The starting design is a nanobody modelled against the toxin of the RelE-RelB toxin-antitoxin system. Its CDR1 and CDR2 loops sit mainly on the toxin's helices, while CDR3 reaches a strand. All structures and outcomes here are computed predictions, and none has been checked by experiment.

Target sequence: MTPGSKLYQIEYIEDVVKNDMPSLSTSAKKLIKKAIEERLMADPIGFGKPLRYSLKGHRRLRVSDYRIVYRIEAETNTVVIIAIKHRKEVYDDF

Starting nanobody: EVQLLESGGGLVQPGGSLRLSCAASGFTIEYYAMSWVRQAPGKGPEWVSGIAGFIDITYYADSVKGRFTISRDNSKNTLYLQMNSLRAEDTAVYYCAKHRGSLVYSFDPDYRGQGTLVTVSS

Here is the predicted structure of the unmutated complex.
């Protein structure tokens, strides 16, 4: 952690907490938690890819076979995670 | 039926230590932001410490930073507060709180336990 830099806060929408997180294996949880802590909290703009169409304004982070879809709320320095899905569960723009 | 049961409070001398526990049922503690809040006699509630949902990022009020440590054991569905170097001003009823899963710093918790009394006195 770089002295003087601010880390982003992480929020999750209800659907992620109730559906996506419980579906993850123990090994997947470990990888995803590490990615959130080390990449999204530090530099969600630099690490994630912007999305288009129905998900415009959102970004995607690839973690192994999983995708984390999120948006950045700059006013509160917060990353809002809206999906944590396996690549095979993706039917839309992400 | 969410339930939170705090334990581990008691009488301790200044400079002593206590470990508070909060056994949770009715939800998976790993996925939700959790916190400890305390209320001293004649005062309003004071947020003490919090832990983010899912990830293991922790937060502390300035008054306890360096002396208190929040943690959770997901396998036991239990939240902890290790309190070291206790002072008279730490005397309070300590409450475990569950927050909605989408907010880390909410002071409007979803559920709160009954509390456990910590008394720091000579």
């Amino acid at each position: 952690m770089t002295p003087g830099s601010k880390l982003y806060q992480i929020e999750y929408i209800e659907d992620v907490v109730k559906n996506d997180m419980p579906s993850l294996s123990t090994s997947a949880k470990k990888l995803i938690k590490k990615a959130i802590e080390e990449r999204l909290m530090a530099d969600p703009i630099g690490f994630g890819k912007p999305l288009r169409y129905s998900l415009k304004g959102h970004r995607r982070l690839r973690v192994s076979d999983y995708r984390i879809v999120y948006r950045i709320e700059a006013e509160t320095n917060t990353v809002v995670i809206i999906a944590i899905k396996h690549r095979k569960e993706v039917y839309d723009d992400f | 039926e969410v339930q939170l049961l705090e334990s581990g409070g008691g009488l301790v001398q200044p400079g002593g230590s206590l470990r508070l526990s909060c056994a949770a049922s009715g939800f998976t503690i790993e996925y939700y932001a959790m916190s400890w809040v305390r209320q001293a006699p004649g005062k309003g509630p004071e947020w003490v410490s919090g832990i983010a949902g899912f990830i293991d990022i922790t937060y502390y009020a300035d008054s306890v930073k360096g002396r208190f440590t929040i943690s959770r054991d997901n396998s036991k569905n239990t939240l902890y507060l290790q309190m070291n170097s206790l002072r008279a001003e730490d005397t309070a009823v300590y409450y475990c709180a569950k927050h909605r899963g989408s907010l880390v710093y909410s002071f409007d918790p979803d559920y709160r336990g009954q509390g456990t009394l910590v008394t720091v006195s000579s």

Numbering runs sequentially along each chain and follows no antibody scheme. Each variant is made from the parent, the best design so far, and compared with it. Swaps are always in the nanobody.

In CDR1, Y31 rests on target M21 and P22 and hydrogen-bonds to target K29. What does Y to V at position 31 do?

Prediction: The variant ranks far lower and has no reliable placement on the toxin. Valine is probably too short to replace the ring, and it has no hydroxyl.

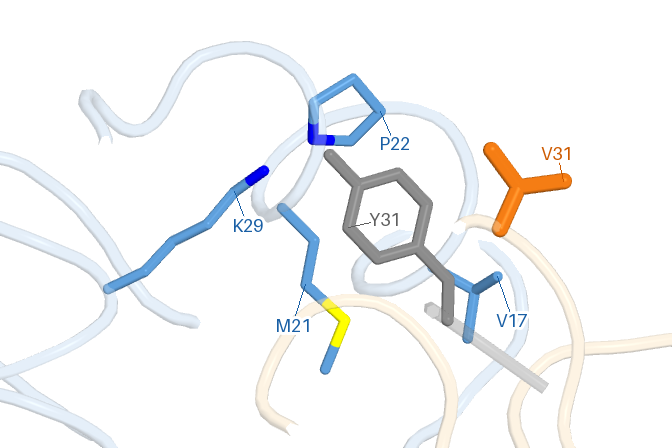
Y to V at position 31, with the old side chain gray, the new one orange, and target V17, M21, P22 and K29 blue. In every panel, a dashed line is a polar contact in that particular model; the description keeps to bonds found in a majority of the models.

In CDR2, F54 nestles among target Y12, M21, K29, K33 and I36. How does F to M at position 54 fare?

Prediction: It comes out far behind, with its position on the target uncertain. Methionine is hydrophobic too, but a flexible chain may fill this pocket less well than a flat ring.

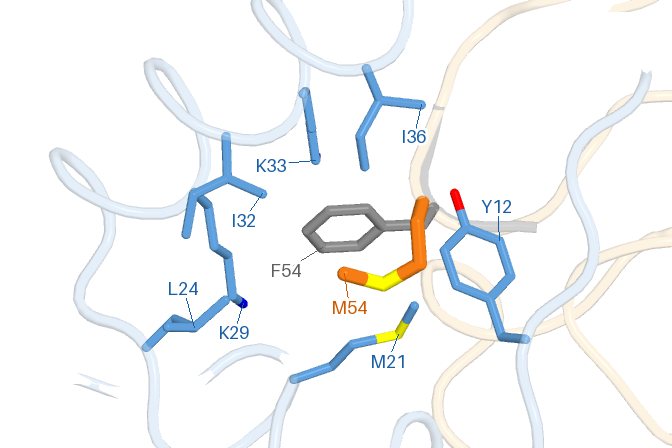
F to M at position 54, overlaid on the parent's pose, among target Y12, M21, K33 and I36.

I57, also in CDR2, touches target E37 and M41. What about I to V at position 57?

Prediction: This variant ranks higher and becomes the parent. V57 keeps only target M41, which nanobody I55 now reaches too. A smaller branched side chain may let the loop settle more comfortably.

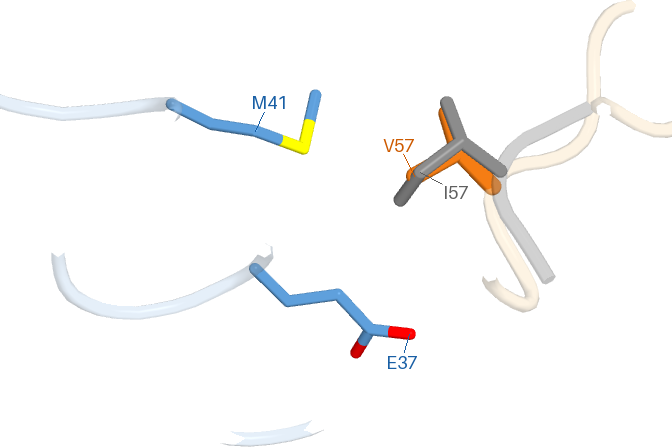
I to V at position 57, beside target E37 and M41.

P109 in CDR3 makes no lasting target contact. What follows from P to F at position 109?

Prediction: The variant scores above the parent and replaces it. F109 makes no lasting contact either, and nanobody I55 loses target M41, so the contacts do not explain the gain.

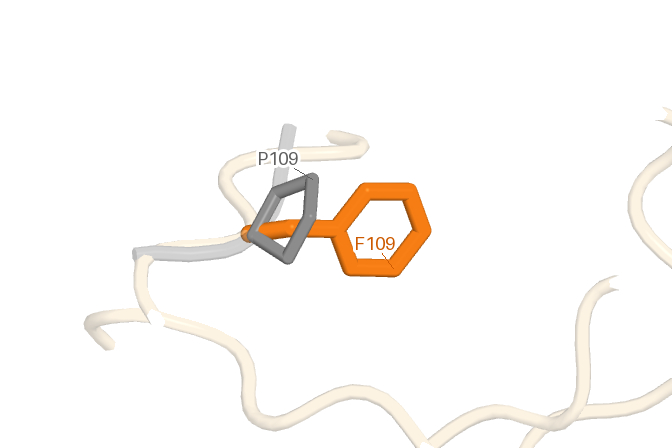
P to F at position 109, with no target residue near enough to draw.

D56 has a backbone hydrogen bond with target E37, close to its like charge. V57 touches target M41, and L103 in CDR3 meets target Q9 and E11. What happens with D to Y at position 56, V to R at position 57 and L to H at position 103?

Prediction: Together they rank far lower. Y56 and R57 keep those partners, but H103 loses target E11. Nanobody I55 trades target I10 for M41, and nanobody E30 stops packing against target K29. Looser contact with the strand may contribute, though no swap is isolated.

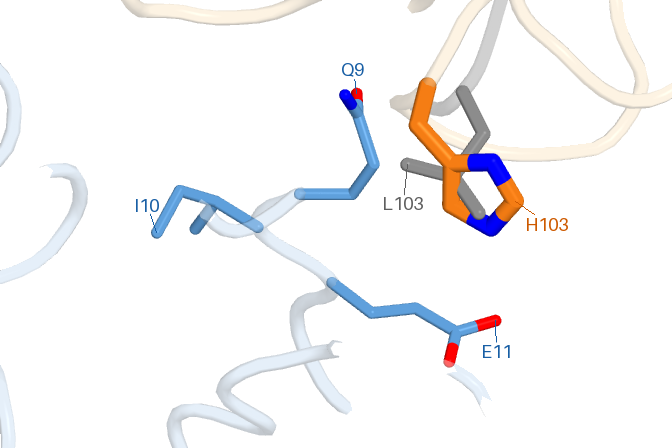
L to H at position 103, beside target Q9, I10 and E11.

Y31 now touches target V17 as well as its original partners, while D56 and V57 meet target E37 and M41. What about Y to L at position 31, D to K at position 56 and V to Q at position 57?

Prediction: The variant falls far behind, without a dependable pose. Losing the tyrosine may be enough, but the other swaps could contribute.

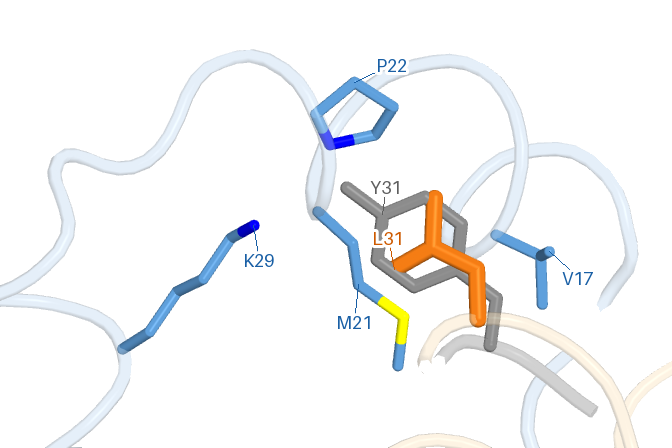
Y to L at position 31, near target V17, M21, P22 and K29.

Y32 in CDR1 leans on target V17. What does Y to T at position 32 do?

Prediction: It scores far below the parent. T32 has no stable contact, although nanobody I55 regains target M41. Threonine probably cannot reach the hydrophobic valine.

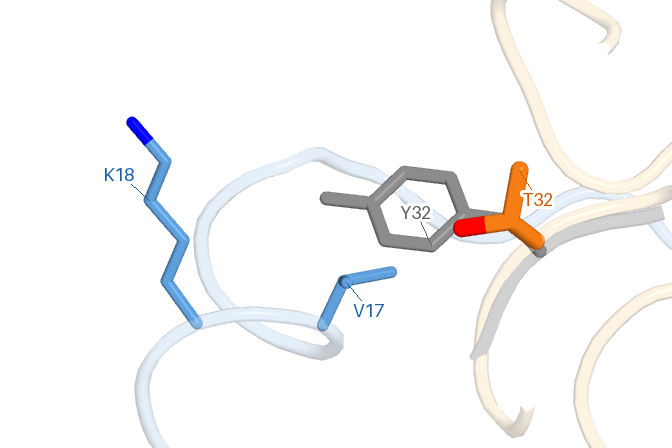
Y to T at position 32, near target V17 and K18.

Y31 and Y32 together cover target V17, M21, P22 and K29, and D56 bonds to target E37. How do Y to P at position 31, Y to E at position 32 and D to T at position 56 fare?

Prediction: They rank far lower, and no convincing complex forms. Removing both CDR1 rings is a plausible cause, given the single swaps there.

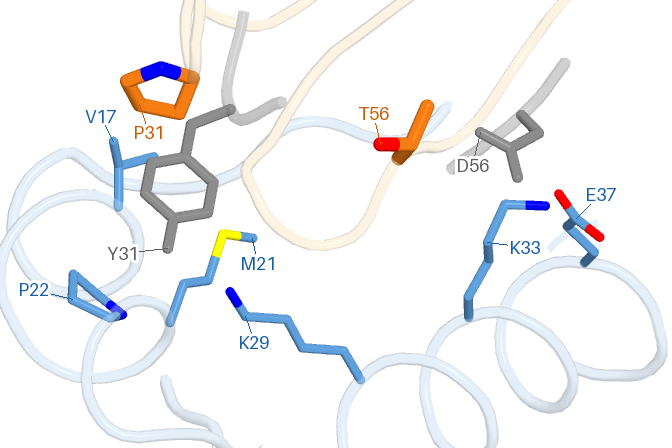
Y to P at position 31 and D to T at position 56, with target M21, P22, K29 and E37.

Y32 meets target V17, D56 meets target E37, and Y105 in CDR3 now lies against target T2 and P3. What comes of Y to D at position 32, D to Y at position 56 and Y to L at position 105?

Prediction: The variant comes out far behind. Y56 keeps the backbone bond, but D32 and L105 hold no steady contacts. Nanobody E30 loses packing with target K29, and nanobody F54 loses a backbone bond to target K33. The missing aromatic contacts may matter, but the effects cannot be separated.

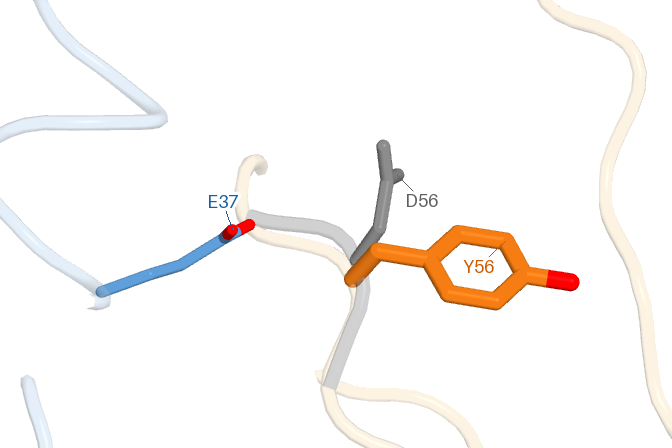
D to Y at position 56, beside target E37.

Y31 contacts target V17, M21, P22 and K29. In CDR3, S102 touches target Y12 and bonds to the backbone of target I10, while L103 meets target Q9 and E11. What about Y to H at position 31, S to Y at position 102 and L to W at position 103?

Prediction: This combination scores far below the parent, with no trustworthy placement. Two larger side chains may crowd the strand while histidine alters the helix contact.

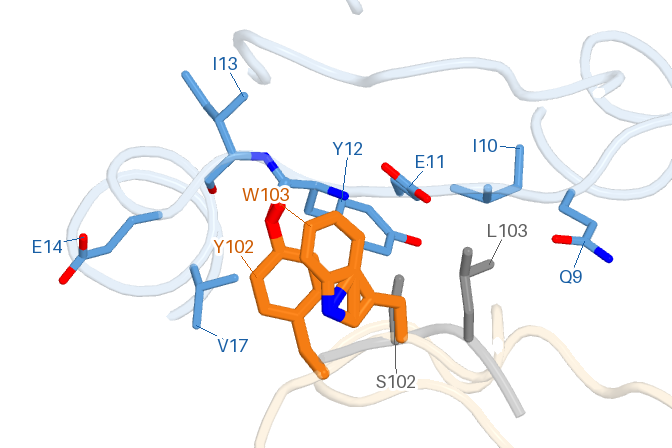
S to Y at position 102 and L to W at position 103, along target Q9, I10, E11 and Y12.

F54 occupies the pocket between target Y12, M21, K29, K33 and I36, with a backbone bond to K33. What does F to W at position 54 do?

Prediction: It ranks lower. W54 keeps those contacts and adds target L24, I32 and I84, but nanobody E30, Y31 and I55 lose packing against target K29, P22 and I10, respectively. The larger ring seems to gain its contacts at its neighbours' expense.

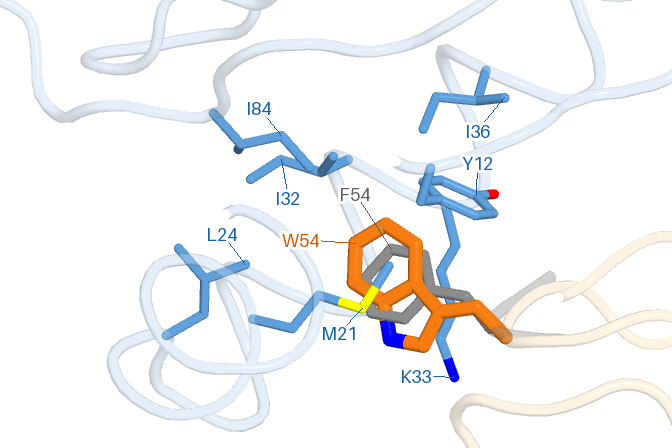
F to W at position 54, among target Y12, L24, I32, I36 and I84.

V57 rests against target M41. How does V to T at position 57 fare?

Prediction: It comes out about level, and the parent keeps valine. T57 still touches target M41, suggesting that the shared small, branched shape matters more than polarity.

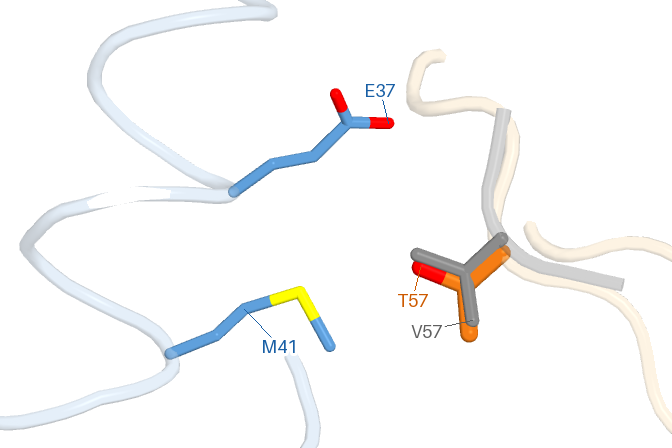
V to T at position 57, beside target E37 and M41.

G53 in CDR2 grazes target Y12, Y105 touches target T2 and P3, and F107 in CDR3 has no regular target partner. What happens with G to P at position 53, Y to H at position 105 and F to W at position 107?

Prediction: The variant comes out ahead, and all three swaps carry forward. P53 presses against target Y12, while H105 and W107 make no lasting contact. Nanobody S102 now touches target E11 and bonds to the backbone of target Y12. Nanobody Y31 and I55 lose target V17 and I10, and F54 loses its backbone bond. Proline may add packing and stiffen the loop, but no swap can take sole credit.

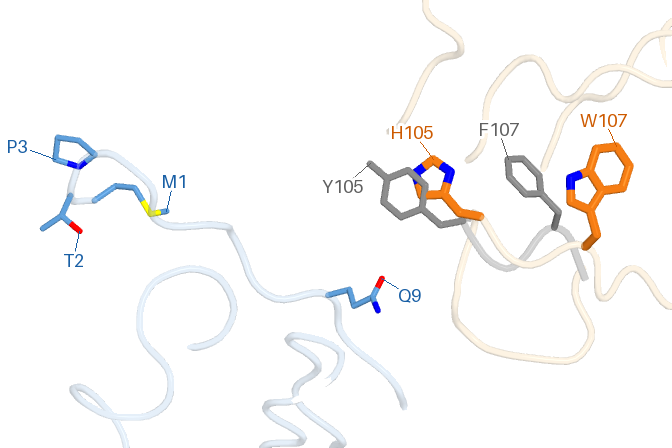
Y to H at position 105 and F to W at position 107, with target M1, T2, P3 and Q9.

With S102 against target E11 and bonded to the target Y12 backbone, what does S to Y at position 102 do?

Prediction: It ranks far lower. Y102 touches target V17 instead, which nanobody Y32 loses, while nanobody V57 gains target E37. The ring probably cannot fit along the strand and displaces Y32.

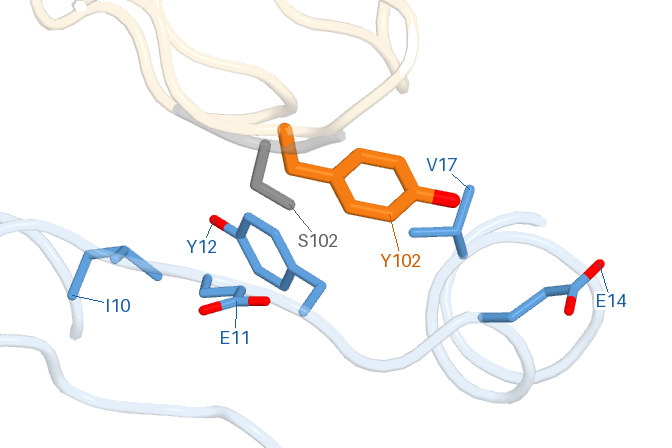
S to Y at position 102, near target E11, Y12 and V17.

Starting from those same serine contacts, what about S to I at position 102?

Prediction: The variant scores far below the parent and cannot be placed with confidence. Isoleucine adds bulk and removes the hydroxyl, likely spoiling the fit against the target backbone.

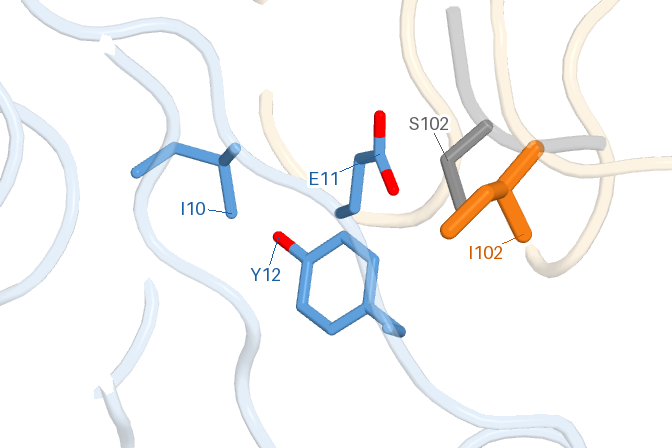
S to I at position 102, beside target I10, E11 and Y12.

Y31 meets target M21, P22 and K29, F54 fills its pocket, now including target I32, and S102 meets target E11 and Y12. How do Y to I at position 31, F to M at position 54 and S to M at position 102 fare?

Prediction: They come out far behind, leaving the pose uncertain. The position 54 swap is costly alone, and the others may compound it.

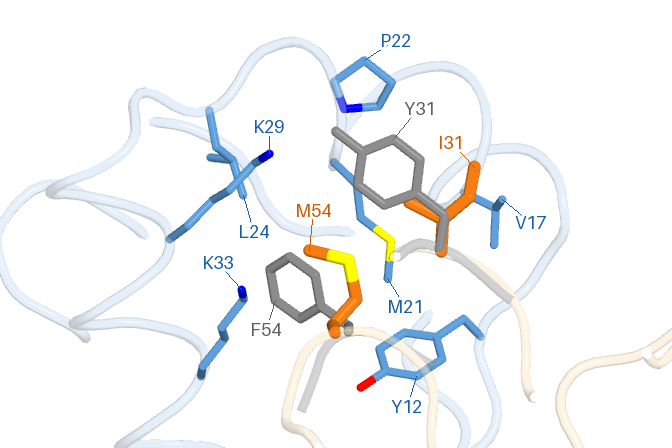
F to M at position 54 and Y to I at position 31, overlaid on the parent's pose, with target Y12, M21, P22 and K29.

V57 touches target M41, Y59 in CDR2 has no steady target partner, and S102 meets target E11 and Y12. What follows from V to Y at position 57, Y to F at position 59 and S to R at position 102?

Prediction: The variant ranks far lower. Y57 touches target L7 and M41, F59 still lacks a partner, and nanobody P53 gains a backbone bond to target Y12. R102 forms a salt bridge with target E11, which may not repay the loss of serine's hydrogen bond, though the swaps are not separated.

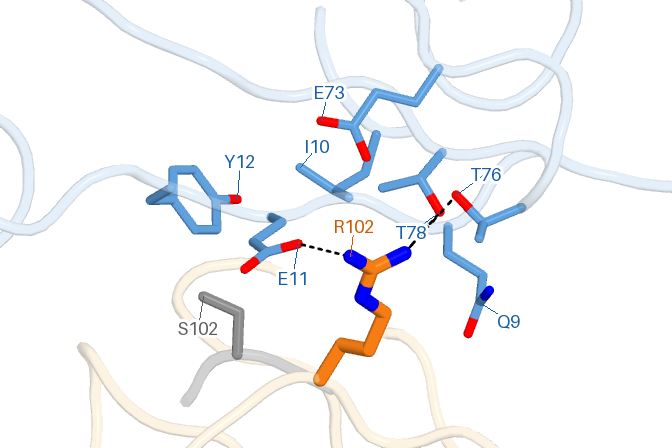
S to R at position 102, near target Q9, I10, E11 and Y12.

The best design overall carries P53, V57, H105, W107 and F109, and comes out far ahead of the start in the prediction, with a confidently modelled interface.

Its sequence: EVQLLESGGGLVQPGGSLRLSCAASGFTIEYYAMSWVRQAPGKGPEWVSGIAPFIDVTYYADSVKGRFTISRDNSKNTLYLQMNSLRAEDTAVYYCAKHRGSLVHSWDFDYRGQGTLVTVSS

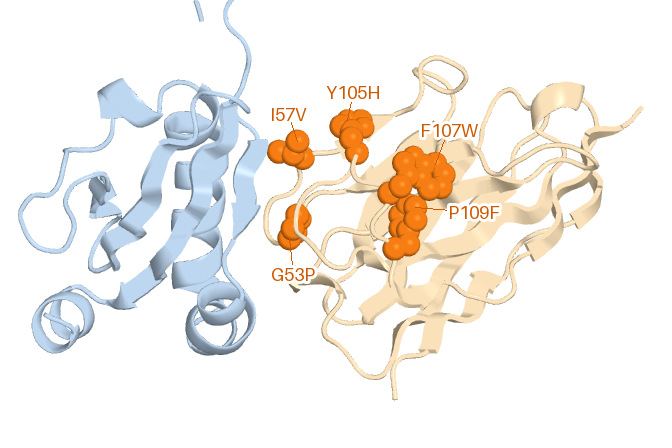
The whole final complex, with the target pale blue, the nanobody pale orange and side chains that differ from the start as orange spheres.

What does this target want from a binder?

The predictions favor aromatic side chains against the helices: tyrosine at nanobody position 31 for target M21, P22 and K29, tyrosine at 32 for target V17, and phenylalanine at 54 for the pocket. Along the strand, they favor a small hydrogen-bonding serine at 102. Position 57 suits a small branched residue, valine or threonine, beside target M41. They also favor nanobody F109, for unclear reasons, and P53, H105 and W107 as a group.

Nanobody E30 forms salt bridges with target K29 and K33, I55 and D56 meet target E37, and L103 touches target Q9, though none is varied alone. The predictions argue against removing the rings at 31, 32 or 54, enlarging the one at 54, or adding bulk at 102, even when the larger residue makes new contacts.